User: The target is an Actinomycetes protein containing a fatty acid kinase subunit A-like C-terminal domain. Where does this 67-residue minibinder sit on it?

Target: MEAVRRAHAREVVLLPNDAELRDTAAAAAEQARGEGVRVALIPTRSAVQGIAALAVHEPGRRFDEDVVAMTSAAGATRHGEVTVAEHRSWTSAGICQAGDVLGLIDGDVAVIGPDVADTARAVLDRMLAGGGELVTLVLGEELPDSVADGLEARVRESYLAVDTVVLRGGRQGALLLIGVE

Starting binder: LSEDILGADELIIVKTDDGERYLFAVVDEGDDLVRVTVFELDDAGEPREAIETVTVTLPELFERIIN

Folding the sequences together gives this model.
Amino acid sequence: MEAVRRAHAREVVLLPNDAELRDTAAAAAEQARGEGVRVALIPTRSAVQGIAALAVHEPGRRFDEDVVAMTSAAGATRHGEVTVAEHRSWTSAGICQAGDVLGLIDGDVAVIGPDVADTARAVLDRMLAGGGELVTLVLGEELPDSVADGLEARVRESYLAVDTVVLRGGRQGALLLIGVE
Amino acid sequence: LSEDILGADELIIVKTDDGERYLFAVVDEGDDLVRVTVFELDDAGEPREAIETVTVTLPELFERIIN
Repeated sequence: MEAVRRAHAREVVLLPNDAELRDTAAAAAEQARGEGVRVALIPTRSAVQGIAALAVHEPGRRFDEDVVAMTSAAGATRHGEVTVAEHRSWTSAGICQAGDVLGLIDGDVAVIGPDVADTARAVLDRMLAGGGELVTLVLGEELPDSVADGLEARVRESYLAVDTVVLRGGRQGALLLIGVE
Repeated sequence: LSEDILGADELIIVKTDDGERYLFAVVDEGDDLVRVTVFELDDAGEPREAIETVTVTLPELFERIIN
């Protein structure tokens, strides 16, 4: 239990990748500031933005400058997601039913597709139509390998100036997260 | 990068009053519980191997970070 013991933090950066945790993180930030802790909350909206922020973090940099760099890196990363609708609901792309495959771009449902492969391809293509030099694919446990292979091949064959990084996530999440920067 | 970092619902970067640096990878477990995996950060900001994993409430986690 020693690592989660009282850490006596002086500087804290919060990256609340999931919107559901953002309100709790904001409340914690206000409380910590009241106790004299320097806290920055960077409005990451997806794990790919959080990873982008972490990638530019420099422990030796002044706190304010480090936060600016991380905020810039997160903001420069567009984020996509492929997931399965759990319930019938209203979305920005229409009404979806339970079991529908949803493709989200920057937090909004952009695609309601019949299957994972077509939805993932549509999300990828739409994101890359807006430009980019690096695609990050975070593969969920339940994403079929054939879908992942197809996306990698599509970037390699159809987007020659775009590099791809593939990361396998082992925790609960979407079937696929896509970062473009 | 660890799967615990890639799958985290929240990442928290901490620098302590004695200069130690940590990364907390937080995964929502439901029922107001989170699973937290803790990594030391090296001088380049890269996570080392995980040093602990615990399950706590989110308010309890933040209390431990601050105090």

Expert: The binder's first strand pairs with the target strand running from Arg10 to Leu15. Around that pairing, the binder meets hydrophobic target residues such as Ile51, Leu54 and Leu167, and its second helix reaches the target loop at Ala7 to Ala9. All structures and outcomes here are computed by predicting and comparing complexes, and none is measured.

User: What do L6M, E52M and I65S do to the starting design?

Expert: They bring a large predicted loss. Binder Met6 keeps leucine's contacts and adds target Arg168, but Met52 leaves the target's N-terminus, and Ser65 loses isoleucine's backbone hydrogen bonds to target His8 and Ala9. A small polar residue may anchor the second helix poorly, though this mutant cannot separate the causes.

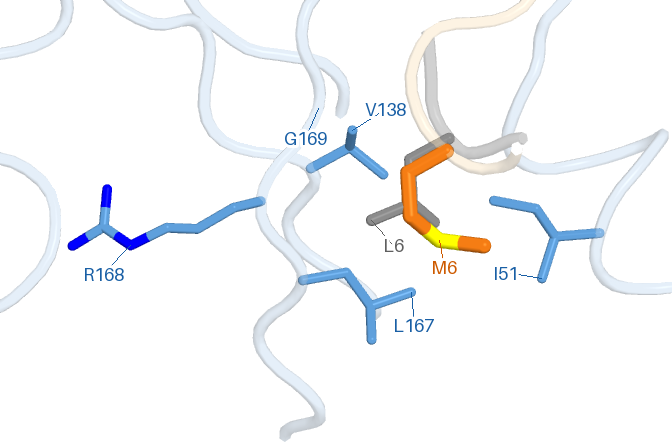
L6M near target Ile51, Leu167 and Arg168, with the old side chain gray, the new one orange and target residues blue. In every panel, a dashed line is a polar contact in that particular model; the description keeps to bonds found in a majority of the models.

User: What about R21L, R64H and I66V?

Expert: The prediction is essentially unchanged, so the start remains the current lead. Binder Leu21 still rests against target Pro59. In the binder's second helix, His64 preserves the backbone bond to target Ala7 while adding Val4 and Arg5, and Val66 stays against target Ala32.

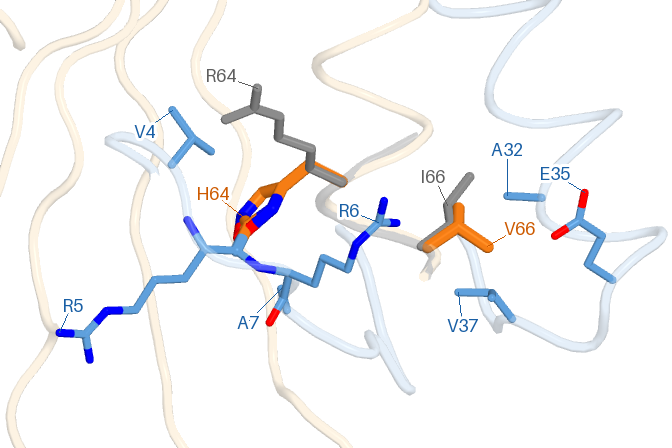
R64H and I66V near target Val4, Ala7 and Ala32.

User: And L6I, L11M and R21Q?

Expert: Neither a gain nor a loss is predicted. Binder Ile6 shifts from target Ile51 toward Val138, and binder Gln21 adds hydrogen bonds to target His57 and Pro59. On the binder's first strand, Met11 reproduces leucine's contacts with target Leu15 and Gly50, suggesting that a flexible hydrophobic chain fits there.

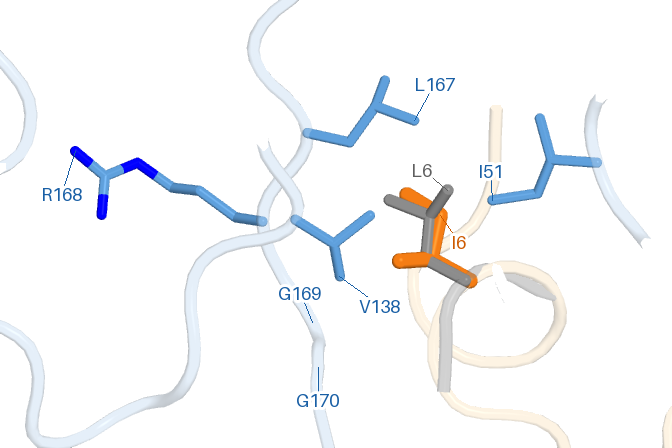
L6I near target Ile51, Val138 and Leu167.

User: How do L11Y, L41H and N67Y fare?

Expert: This mutant shows a large predicted loss despite new contacts. Binder Tyr11 additionally reaches target Asn17 and Leu54, while binder His41 and Tyr67 meet target Pro59 and Glu35, respectively. The ring at position 11 may be too bulky, but the contacts leave the loss unexplained.

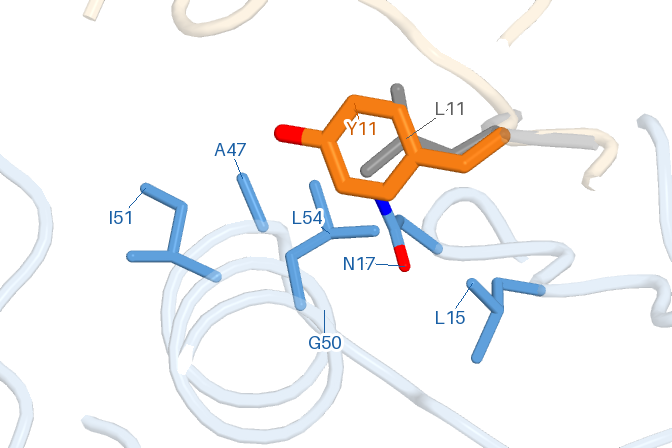
L11Y among target Leu15, Asn17, Gly50 and Leu54.

User: What happens with I5M, E10D and N67E?

Expert: A large loss is predicted. Binder Met5 gives up a faint touch on target Leu54, binder Asp10 keeps target Pro16 and adds Leu21, and binder Glu67 retains the backbone bond to target His8. Binder Ala8 loses its bond to target Asn17, but that also happens in the neutral L11M mutant, so the cause is unclear.

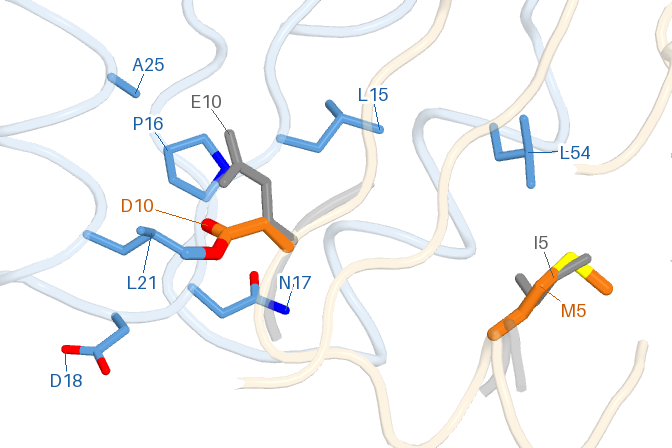
E10D and I5M near target Pro16, Leu21 and Leu54.

User: And A8F, L11Q and E63K?

Expert: Together they give a large predicted loss. Binder Phe8 lacks alanine's backbone bond to target Asn17, and binder Lys63 loses the salt bridge to target Arg6. Binder Gln11 bonds to target Asn17 but puts a polar amide against target Leu15 and Leu54, plausibly a poor match.

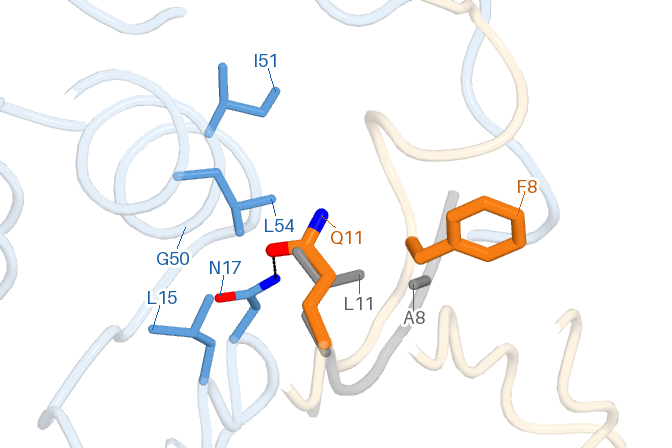
L11Q and A8F near target Leu15, Asn17 and Leu54.

User: What about L11P, R21K and L41E?

Expert: The predicted loss is large, and the binder can no longer be placed reliably. Proline lacks the backbone amide hydrogen used in strand pairing, so it may disrupt the bond that binder Leu11 makes with target Leu15. The other substitutions, near target Pro59 and His57, could contribute.

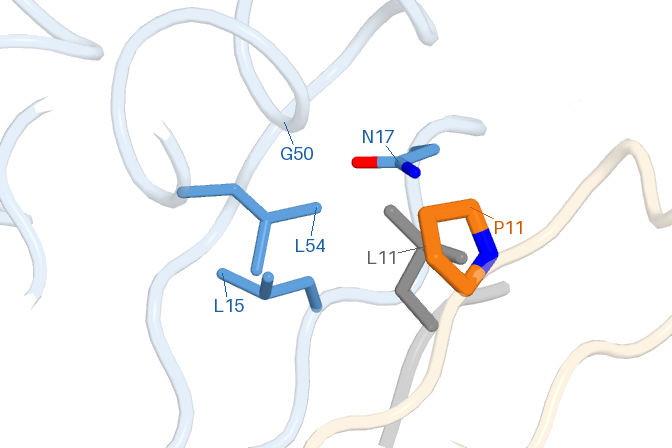
L11P near target Leu15, Gly50 and Leu54.

User: How do E3P, D17E and D28N compare?

Expert: They yield a predicted gain, and all three carry forward in the current lead. Binder Asn28 hydrogen-bonds to target Glu20, where aspartate had put two negative charges close together. Binder Glu17 keeps its backbone bond to target His8 and now packs there instead of on Arg10, while binder Pro3 only grazes the target. Relief of repulsion is a plausible contributor, though it is not isolated.

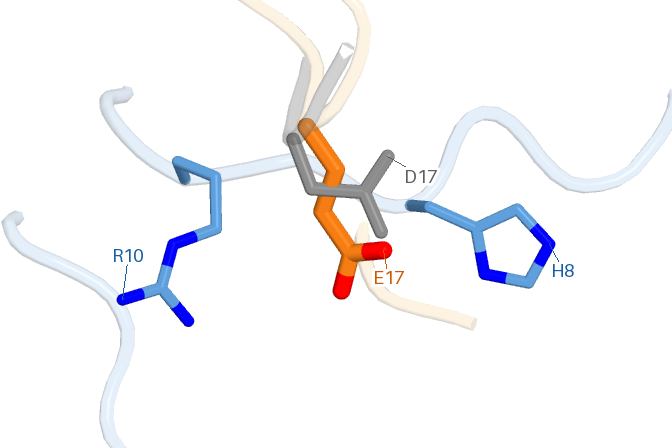
D17E beside target His8 and Arg10.

User: What do N28A, E52D and E63D do to that lead?

Expert: They leave the prediction about level. Binder Ala28 drops the bond to target Glu20, hinting that removing the charge matters more than making the bond. Binder Asp52 bonds to target Met1 instead of Glu2 and Ala3, and binder Asp63 loses a marginal contact with target Arg6.

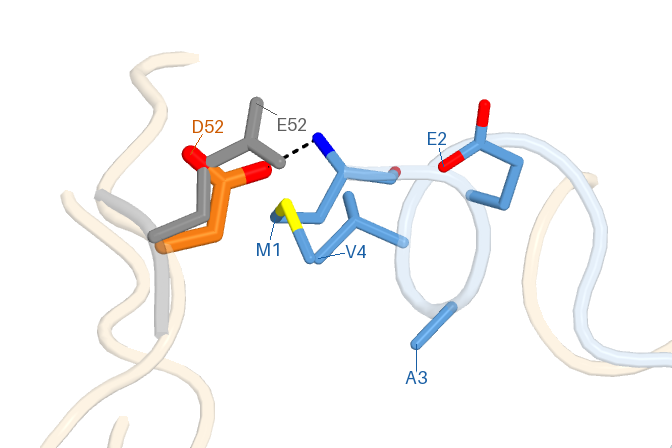
E52D beside target Met1 through Val4.

User: And I5N, L11K and I12K?

Expert: The result is a large predicted loss, with no dependable placement of the binder. In the current lead, Leu11 and Ile12 lie against target Leu15 and Leu14. Lysines would probably be costly to bury there, and binder Asn5 removes another hydrophobic side chain, near target Leu54.

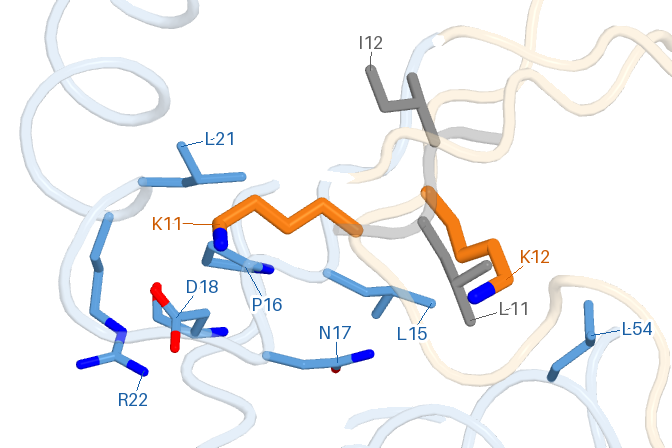
L11K and I12K, laid onto the current lead's pose, near target Leu15, Leu21 and Leu54.

User: What about L6A, E63D and N67H?

Expert: A gain is predicted, making this mutant the current lead. At the binder's C-terminus, His67 keeps the backbone bond to target His8 and adds a hydrogen bond to target Glu35. The smaller binder Ala6 holds target Leu167, while binder Leu1 takes over target Ile51. Binder Asp63 has no steady contact. Either the new bond or the repacking could be responsible.

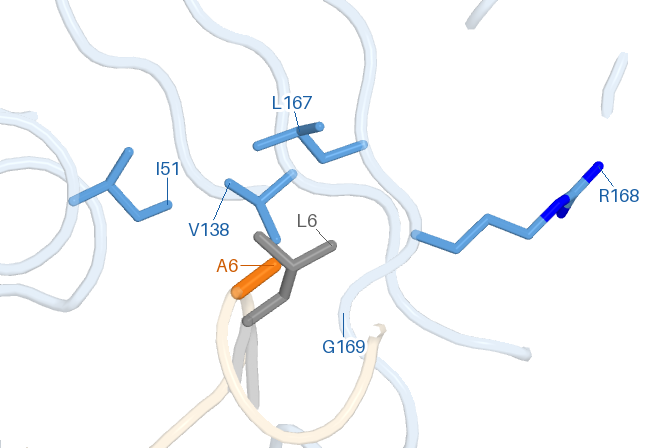
L6A near target Ile51 and Leu167.

User: How do E10L, K15R and T53E fare?

Expert: There is no appreciable predicted change. Binder Leu10 covers target Pro16 as glutamate does. Binder Arg15 maintains the pairing with target Arg10 and Glu11 and adds a bond to the backbone of target Pro59. Binder position 53 stays out of contact.

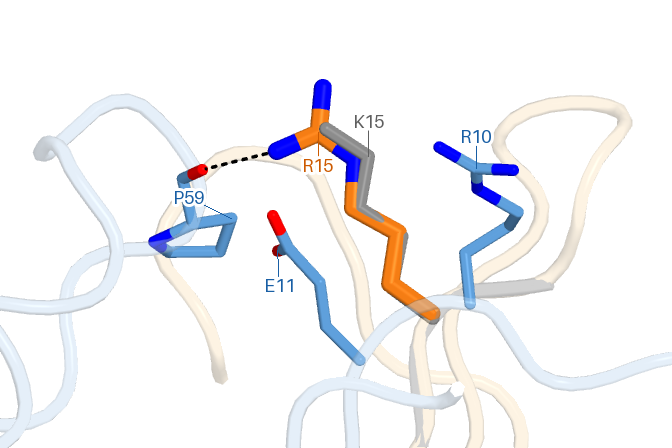
K15R near target Arg10, Glu11 and Pro59.

User: And E10D, L11R and L58I?

Expert: This is a predicted loss. Binder Arg11 still pairs with target Leu15 but trades target Gly50 for Ala47. Binder Asp10 gains bonds to target Asn17 and Asp18, and binder Ile58 adds target Leu21, yet binder Ala8 and Asp9 lose their backbone bonds to target Asn17. A charge at position 11 may unsettle this end of the strand.

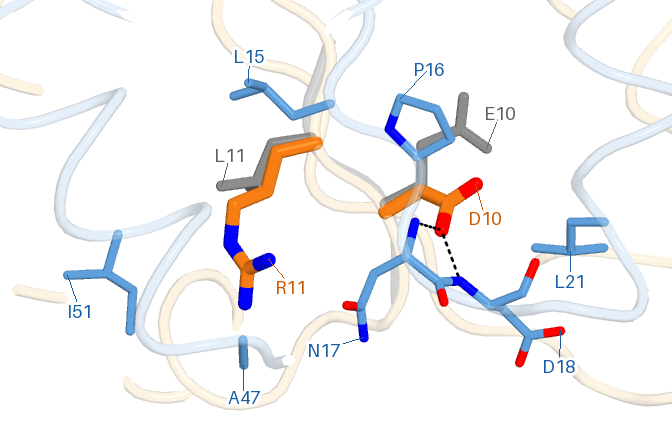
L11R and E10D near target Leu15, Asn17 and Ala47.

User: What happens with K15R, E52A and V56M?

Expert: The prediction holds steady. Binder Arg15 forms a salt bridge with target Glu11, binder Ala52 releases target Glu2, and binder Met56, like valine, makes no lasting contact. An attractive new charge pair need not produce a net gain.

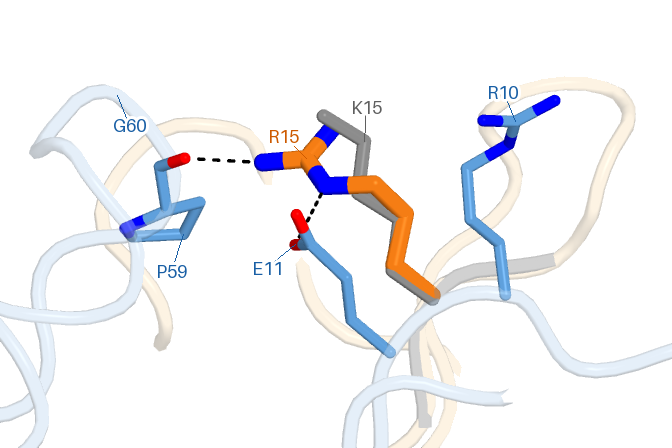
K15R near target Glu11, Pro59 and Gly60.

User: And K15R with F62M and R64L?

Expert: That combination produces a predicted loss. Binder Arg15 again bridges to target Glu11, and binder Met62 keeps target Ala28. However, binder Leu64 loses arginine's packing on target Val4 and backbone bond to Ala7, and binder Ile65 loses its bond to target His8. Since K15R is tolerated elsewhere, the helix substitutions are the likelier cause.

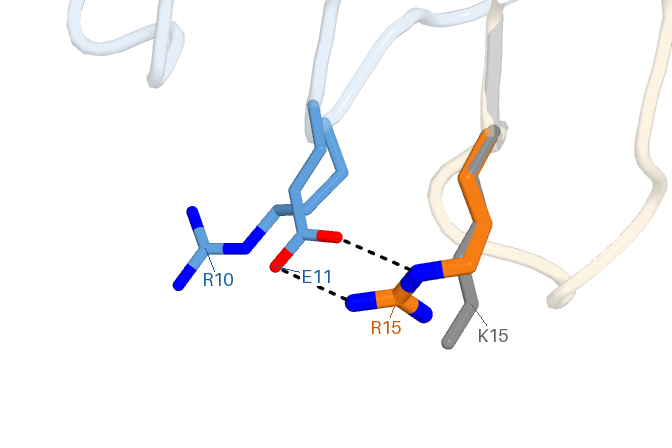
K15R beside target Arg10 and Glu11.

User: What about E10L, E52A and T53E?

Expert: They come out about even with the current lead. Binder Leu10 stays on target Pro16, binder Ala52 exchanges target Glu2 for a light brush with Ala3 and Val4, and binder Glu53 has no steady partner. The glutamates at binder positions 10 and 52 appear dispensable.

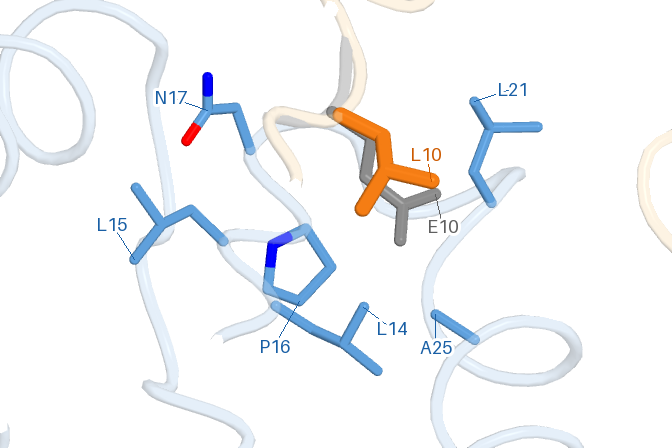
E10L near target Leu14, Pro16 and Leu21.

User: How do V27N, D43E and I66V compare?

Expert: Little changes in the prediction. Binder Asn27 loses a faint contact with target Arg171, and binder Glu43 still only skims target Pro59. Binder Val66 sits more loosely than isoleucine against target Ala32 and Val37, apparently at little cost.

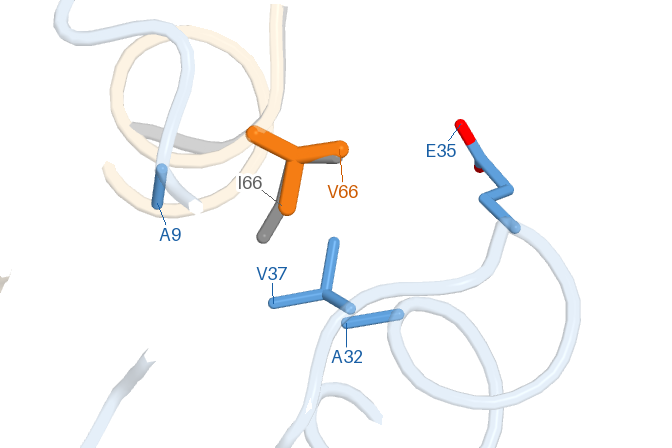
I66V near target Ala32, Glu35 and Val37.

User: And E10L, V27N and A44R?

Expert: No real gain or loss is predicted. Binder Leu10 retains target Pro16, binder Asn27 leaves target Arg171, and binder Arg44, like alanine, hardly reaches target His57 and Pro59. The latter two positions seem too peripheral to matter much.

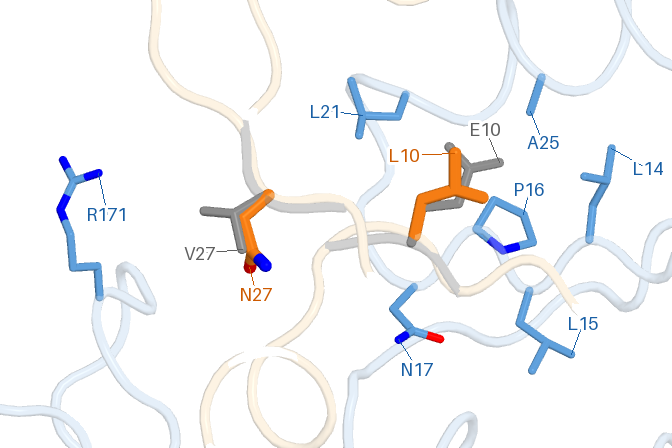
E10L and V27N near target Pro16, Leu21 and Arg171.

User: Which design is best overall?

Expert: The current lead, carrying E3P, L6A, D17E, D28N, E63D and N67H, is a predicted gain over the start and has a confidently modelled interface.

Final binder: LSPDIAGADELIIVKTEDGERYLFAVVNEGDDLVRVTVFELDDAGEPREAIETVTVTLPELFDRIIH

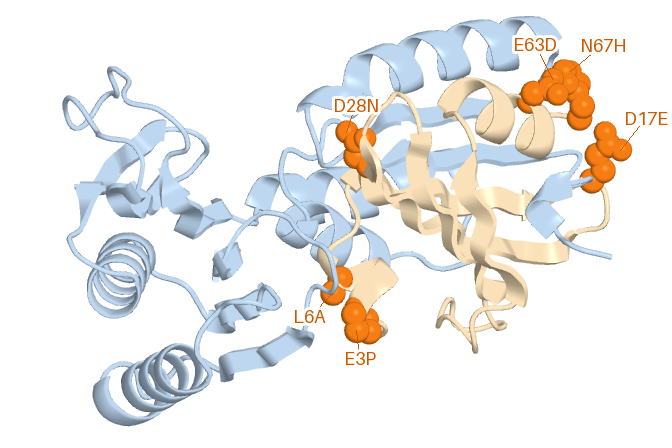
The final complex, with the target pale blue, the binder pale orange and side chains that differ from the start as orange spheres.

User: What does this target want from a binder?

Expert: The predictions favor backbone pairing from binder positions 9 to 17, with hydrophobic side chains at 11 to 14 against target Leu15, Leu14, Leu54 and Ala9. Binder position 11 suits leucine and tolerates methionine. Every mutant with an aromatic, polar, charged or proline residue there shows a predicted loss, although each has other substitutions too.

They also favor binder positions 64 and 65 holding the target's Ala7 to Ala9 loop, with arginine or histidine at 64 and isoleucine at 65. Binder Leu64, Ser65 and Asp10 appear only in losing mutants and are best treated cautiously.

The predicted gains come in combinations that include a neutral binder residue 28 beside target Glu20, a small residue 6 against target Leu167, and a histidine at 67 bonding to target Glu35. Extra side-chain contacts alone are a poor guide, so the predictions favor preserving the paired strand, its hydrophobic packing and the grip on the loop first.